The target is bacterial General stress protein 14.

Target sequence: MSTLILVFHPHLKDGSRVNACLLAELAAQGEDNIIVRDEYAEYPNFSVNADTEHELLEAADRVILQFPFYWYSSPALLKEWEDEVITAGWAYAGAHALKGKELKLVVTTGSDAAKYRKDGEYSHTMEELLSPFEVVAYKVGMNYAEPFLVQGTATIGDAELNQAAADYVSAILD

Starting nanobody, numbered sequentially along the chain: DVQLVESGGGLVQPGGSLRLSCAASESLSDIFMMAWYRQGPGEQRELVAVIVGEDITKYADSVKGRFTISRDNAKNMVYLLMSNLRPEDTAVYYCNRNMRGPWGQGTQVTVSS

None of these binders has been made or assayed, so every structure and binding effect here is a prediction.

## Round 1

Glu54Pro, in the nanobody's CDR2, is predicted to make little difference. Glu54 forms a main-chain hydrogen bond with Lys13 in a target loop, which proline only grazes. Binder Asp30 gains a salt bridge to that lysine, possibly offsetting the loss. The starting design remains the baseline.

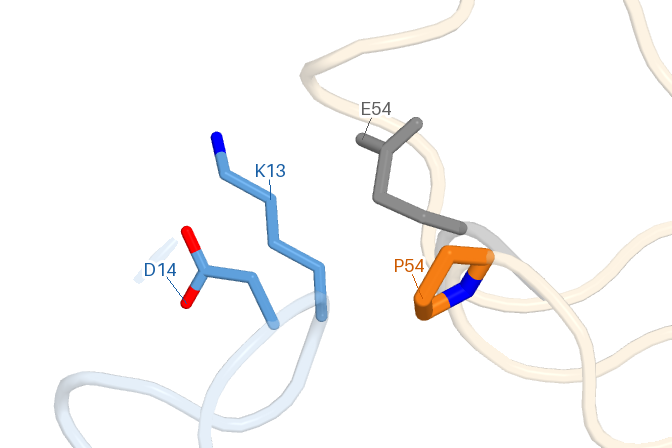
Glu54Pro near target Lys13 and Asp14, with the old side chain in gray, the new in orange and target residues in blue. Each close-up shows one of several predicted models, with close polar atoms joined by dashes; the text counts only contacts that most of the models share.

## Round 2

Lys58Val, also in CDR2, brings a large predicted loss and is dropped. Lys58 lies against Ala24, Glu25 and Ala28 of a target helix and forms a salt bridge with Glu25. The variant cannot be placed reliably, probably because valine has neither the reach nor the charge for this site.

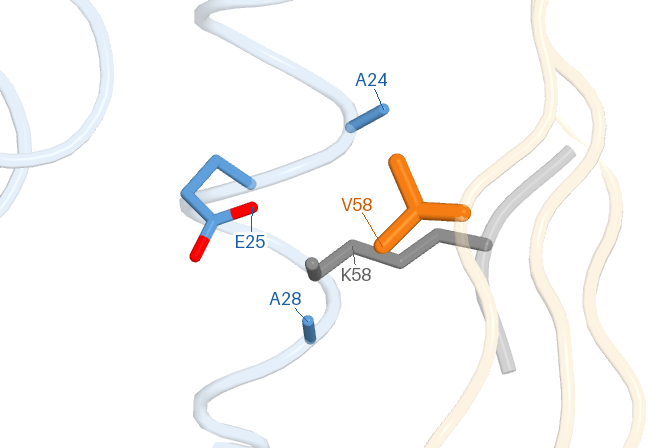
Lys58Val beside target Ala24, Glu25 and Ala28.

## Round 3

Asn98Tyr, in CDR3, is expected to help and enters the baseline. Asparagine only brushes target Ile35 and Val36, whereas tyrosine rests on Ala27 and Val36, and covering this nonpolar surface may explain the gain. Binder Phe32 also trades target Val36 and Asp38 for Ala20, and binder Met99 trades Ala27 for Asp32.

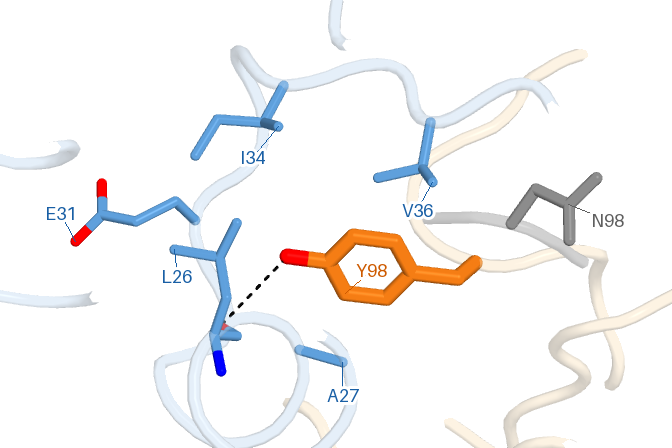
Asn98Tyr among target Leu26, Ala27, Ile34 and Val36.

## Round 4

Gly53Asn, in CDR2, leaves predicted binding about level and is not kept. Glycine hardly meets target Lys13, while asparagine leans on it and hydrogen-bonds to the backbone of Leu12 and Lys13. Binder Phe32 regains target Asp38 but loses Ala20. The added hydrogen bonding yields no evident net benefit.

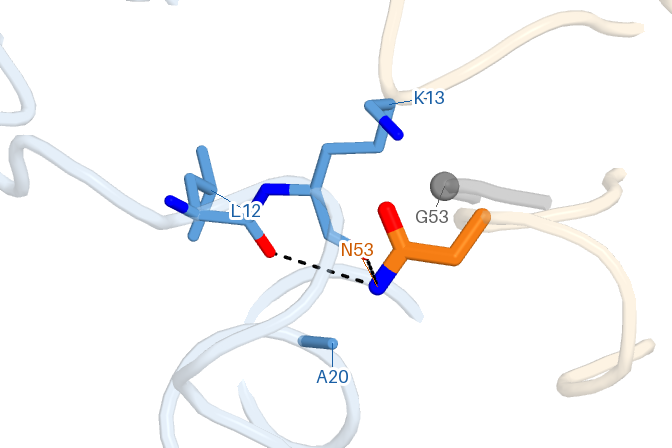
Gly53Asn near target Leu12, Lys13 and Ala20.

## Round 5

Leu28Tyr in CDR1, Gly53Lys in CDR2 and Arg97Ile in CDR3 are together expected to hurt badly, and all are discarded. Binder Leu28 and Gly53 skim target Lys13, and Arg97 skims target Glu42. The variant has no dependable binding position. A new positive charge near Lys13 and a lost one near Glu42 are plausible causes, but neither is isolated.

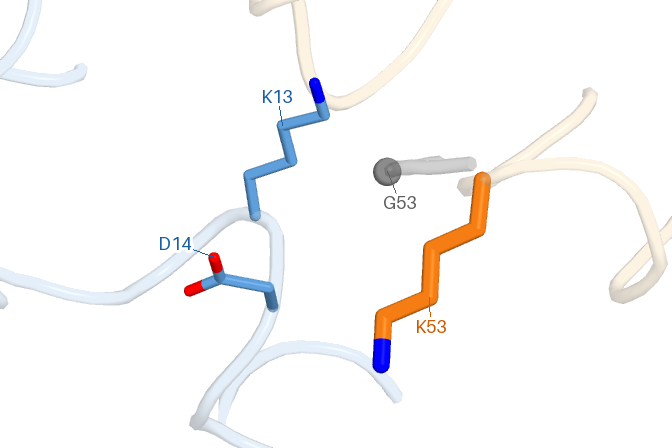
Gly53Lys beside target Lys13 and Asp14.

## Round 6

Combining Asp30Phe, Lys58Asp and Tyr98Ile gives a steep predicted loss, so the baseline stands. Asp30, in CDR1, has only slight contact with target Ala41, but Lys58 pairs with Glu25 and Tyr98 covers Ala27 and Val36. No reliable complex emerges. Aspartate at 58 would face a like charge, which fits round 2, though the other mutations may contribute.

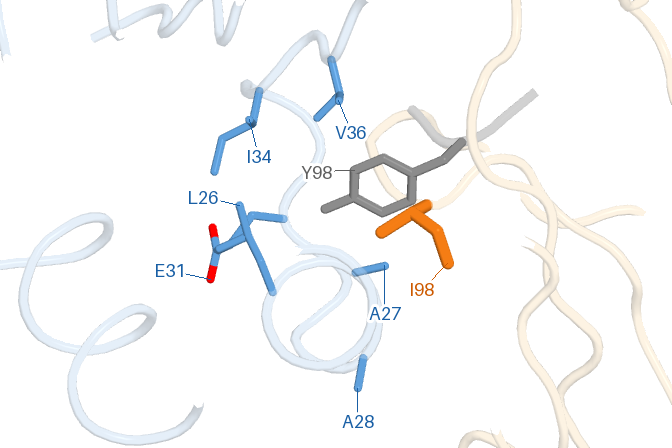
Tyr98Ile among target Ala27, Ile34 and Val36.

## Round 7

Val52Ala, Tyr98Lys and Arg100Tyr add up to a predicted loss and are set aside. Val52, in CDR2, sits on target Ala20 and Ala24, which alanine scarcely reaches. Lys98 keeps target Ala27 and hydrogen-bonds to the Glu31 backbone, but gives up Val36, which binder Met99 picks up. Neither residue at 100 holds a lasting contact. Thinner nonpolar packing may be the cost.

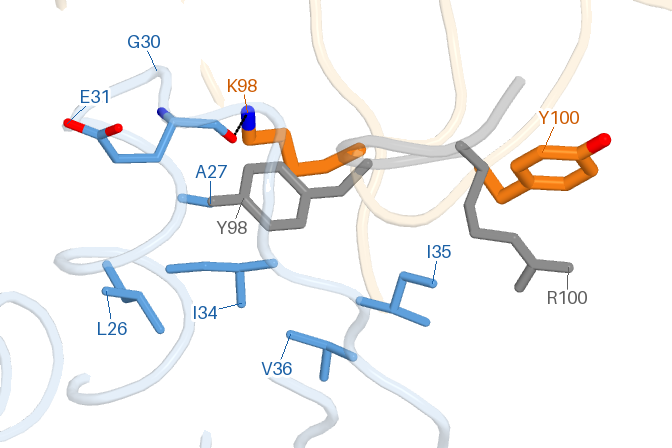
Tyr98Lys and Arg100Tyr near target Ala27, Glu31 and Val36.

## Round 8

Val50Ala, Tyr98Asn and Arg100Lys are expected to hurt severely as a set, and none is retained. Val50 in CDR2 and Tyr98 both rest on target Ala27, while Arg100 has no stable partner. The variant's placement is uncertain. Shrinking both side chains could leave Ala27 poorly covered, although the individual effects cannot be separated.

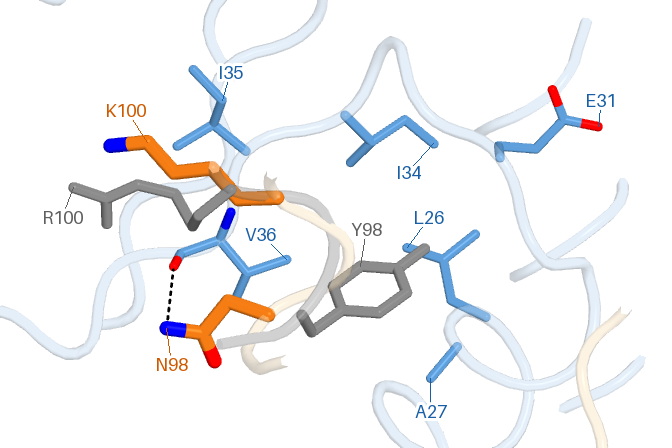
Tyr98Asn and Arg100Lys near target Ala27, Ile35 and Val36.

## Round 9

Phe32Tyr with Tyr98Trp produces a large predicted loss, and the pair is rejected. Phe32, in CDR1, nestles among target Leu12, Lys13, Ala20 and Leu23, and Tyr98 lies on Ala27 and Val36. The variant finds no convincing fit. An added hydroxyl in the mostly nonpolar site around 32, or extra bulk at 98, could be responsible.

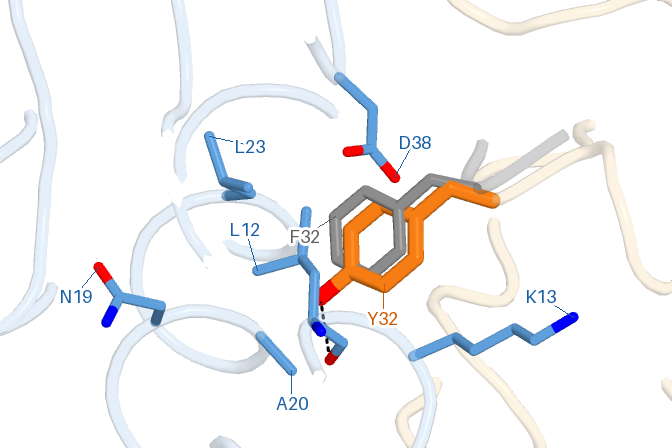
Phe32Tyr among target Leu12, Lys13, Ala20 and Leu23.

## Round 10

Ser29Thr and Tyr98Phe together are expected to hurt and are not adopted. Ser29, in CDR1, makes a backbone hydrogen bond with target Lys13, but threonine keeps no consistent contact. The binder shifts, with Phe98 lying on target Leu23, Ala24 and Ala27 and leaving Val36. Either mutation could drive the move, and the lost hold on Lys13 may matter.

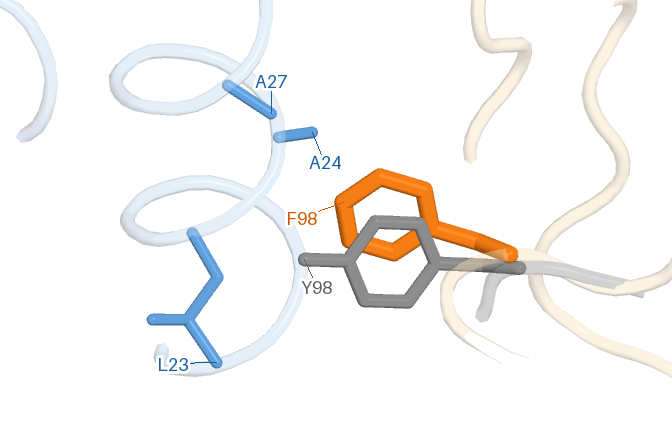
Tyr98Phe beside target Leu23, Ala24 and Ala27, with the old binder superimposed on the new pose.

## Round 11

For Val52Tyr with Met99Asn, the predicted loss is large, and the baseline is unchanged. Val52 fits against target Ala20 and Ala24, and Met99, in CDR3, lies along target loop residues Glu31 and Asp32. The variant cannot be positioned with confidence. Tyrosine may crowd the helix, or asparagine may lack methionine's nonpolar reach.

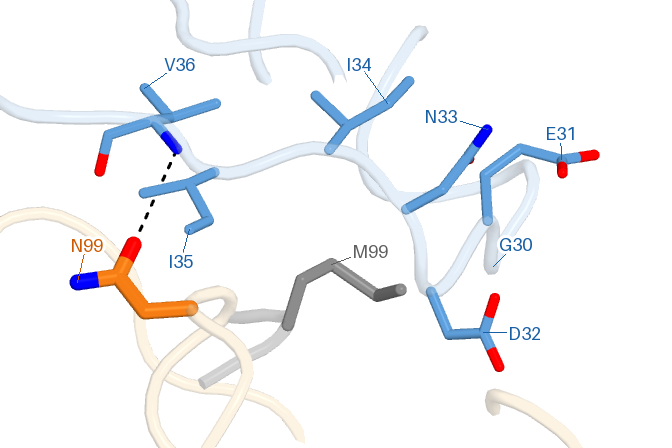
Met99Asn near target Glu31, Asp32 and Ile34.

## Round 12

Gly53Asn, Glu54Asp and Arg100Gln deliver a predicted gain, and all three join the baseline. Asn53 now rests on target Lys13 and Asp14 and hydrogen-bonds to the Asp14 backbone. Asp54 adds a salt bridge to Lys13, although, like the glutamate, it sits near the negative Asp14. Gln100 just grazes target Val36, and binder Phe32 loses Lys13. Since Gly53Asn alone made little predicted difference, the gain may come from 53 and 54 engaging the loop together.

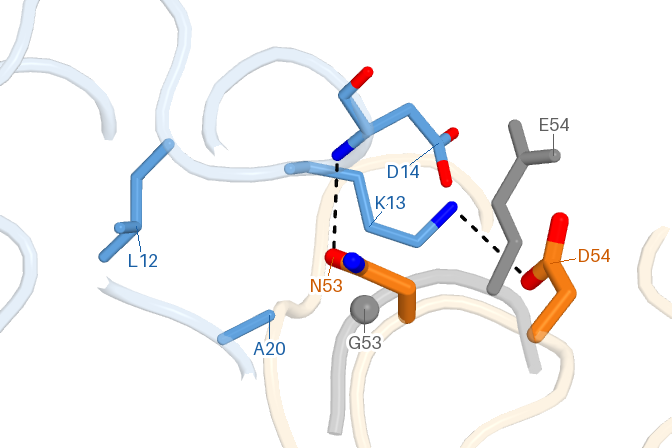
Glu54Asp and Gly53Asn beside target Leu12, Lys13 and Asp14.

## Round 13

Three CDR1 mutations, Ser29Thr, Ile31Leu and Phe32Glu, are expected to hurt greatly and go no further. Ser29 hydrogen-bonds with target Lys13, Ile31 only skirts it, and Phe32 contacts Leu12, Ala20 and Leu23. No trustworthy binding position remains. Placing a charge among those nonpolar residues is a likely cause, though Thr29 also featured in an earlier predicted loss.

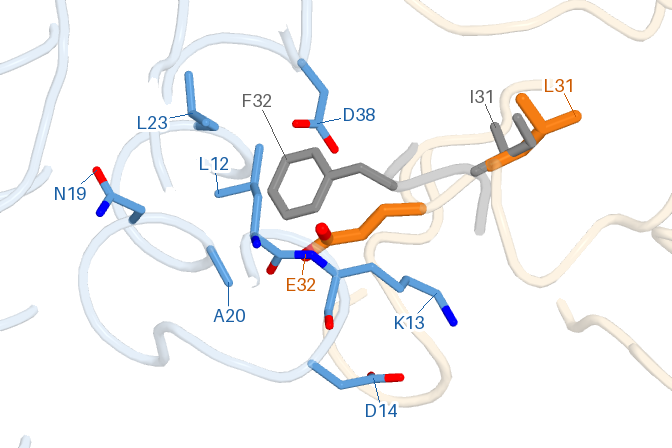
Phe32Glu and Ile31Leu near target Leu12, Lys13, Ala20 and Leu23, with the variant superimposed on the earlier design's pose.

## Round 14

Ser29Arg with Tyr98Asn is expected to help, and both are carried forward. Arg29 preserves the backbone hydrogen bond with target Lys13. The restored Asn98 gives up Ala27 and only brushes Val36, while binder Met99 gains target Ile34 and binder Ile56 loses Ala20. These contacts do not clearly explain the gain, but tyrosine at 98 is evidently dispensable in this setting.

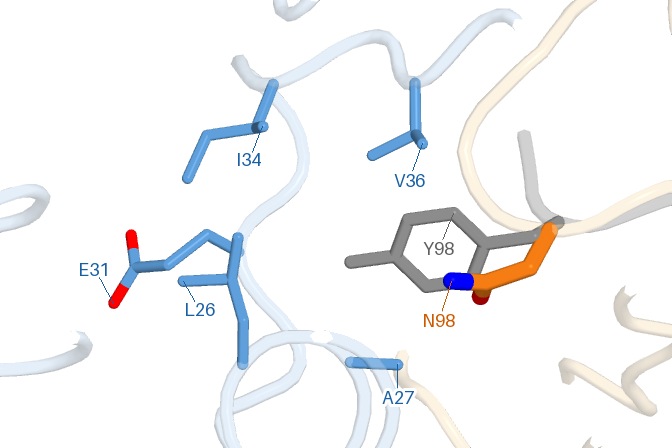
Tyr98Asn near target Ala27, Ile34 and Val36.

## Round 15

Phe32Leu alone causes a large predicted loss, so phenylalanine stays. The ring spans target Leu12, Lys13 and Leu23, whereas leucine reaches only Leu12. Binder Asn53 also lets go of target Asp14 and bonds to the Leu12 backbone instead. Being nonpolar seems insufficient here, and the ring's size and shape probably matter too.

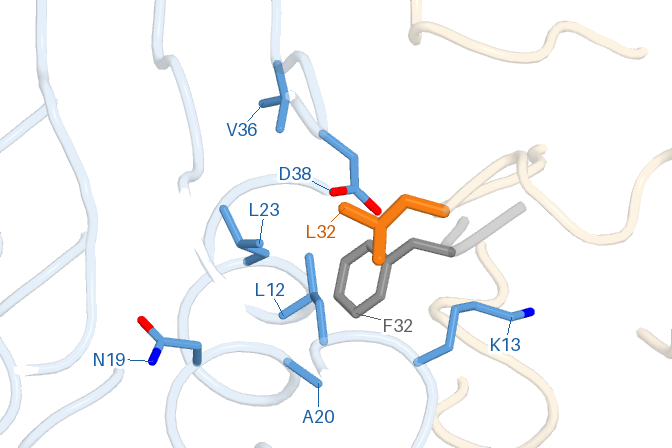
Phe32Leu among target Leu12, Lys13 and Leu23.

## Round 16

Asp54Glu is expected to hurt considerably, and aspartate is retained. Asp54 forms a salt bridge with target Lys13, while glutamate, one carbon longer, makes no persistent contact. Binder Asn53 switches its backbone partner from target Asp14 to Lys13. The shorter acid appears to suit this loop arrangement, although glutamate and proline performed similarly in the starting design.

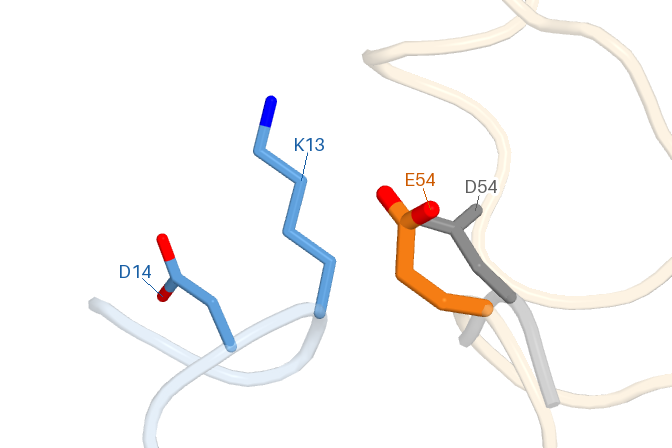
Asp54Glu beside target Lys13 and Asp14.

## The final design

The best design is the round 14 baseline, with Ser29Arg, Gly53Asn, Glu54Asp and Arg100Gln. It shows a large predicted gain over the start, and its interface is modelled with confidence.

Final sequence: DVQLVESGGGLVQPGGSLRLSCAASESLRDIFMMAWYRQGPGEQRELVAVIVNDDITKYADSVKGRFTISRDNAKNMVYLLMSNLRPEDTAVYYCNRNMQGPWGQGTQVTVSS

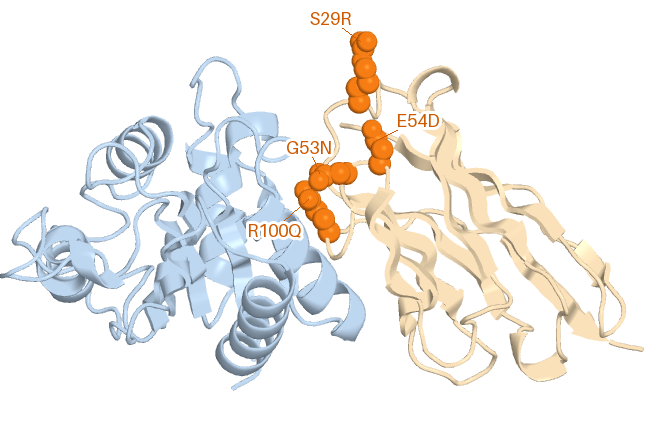
The final complex, with the target in pale blue, the binder in pale orange and side chains that differ from the start as orange spheres.

## What this target wants

The predictions favor nonpolar cover along the target's alanine-rich helix, with polar anchors at either side. Single mutations support three binder positions most directly: phenylalanine at 32 against target Leu12, Lys13 and Leu23; a long, positive lysine at 58 for target Glu25; and, in the final setting, a short acid at 54 for target Lys13.

Other preferences rest on contacts and combined mutations. At the target's Lys13 loop, binder Arg29 and Asn53 supply hydrogen bonds involving backbone atoms. Binder Val52 covers target Ala20 and Ala24, while Met33, Val50 and Met99 gather on Ala27, with Met99 also reaching Ile34. Framework Leu47 meets target Ala28 and Gly30, and binder Arg97 pairs with target Glu42. The preference at 98 depends on context, and 100 contributes little contact in the final design.

The predictions argue against replacing Phe32, removing the positive charge at 58 or lengthening Asp54. More tentatively, they disfavor threonine at 29, resizing Val52 and shrinking Val50 or Met99.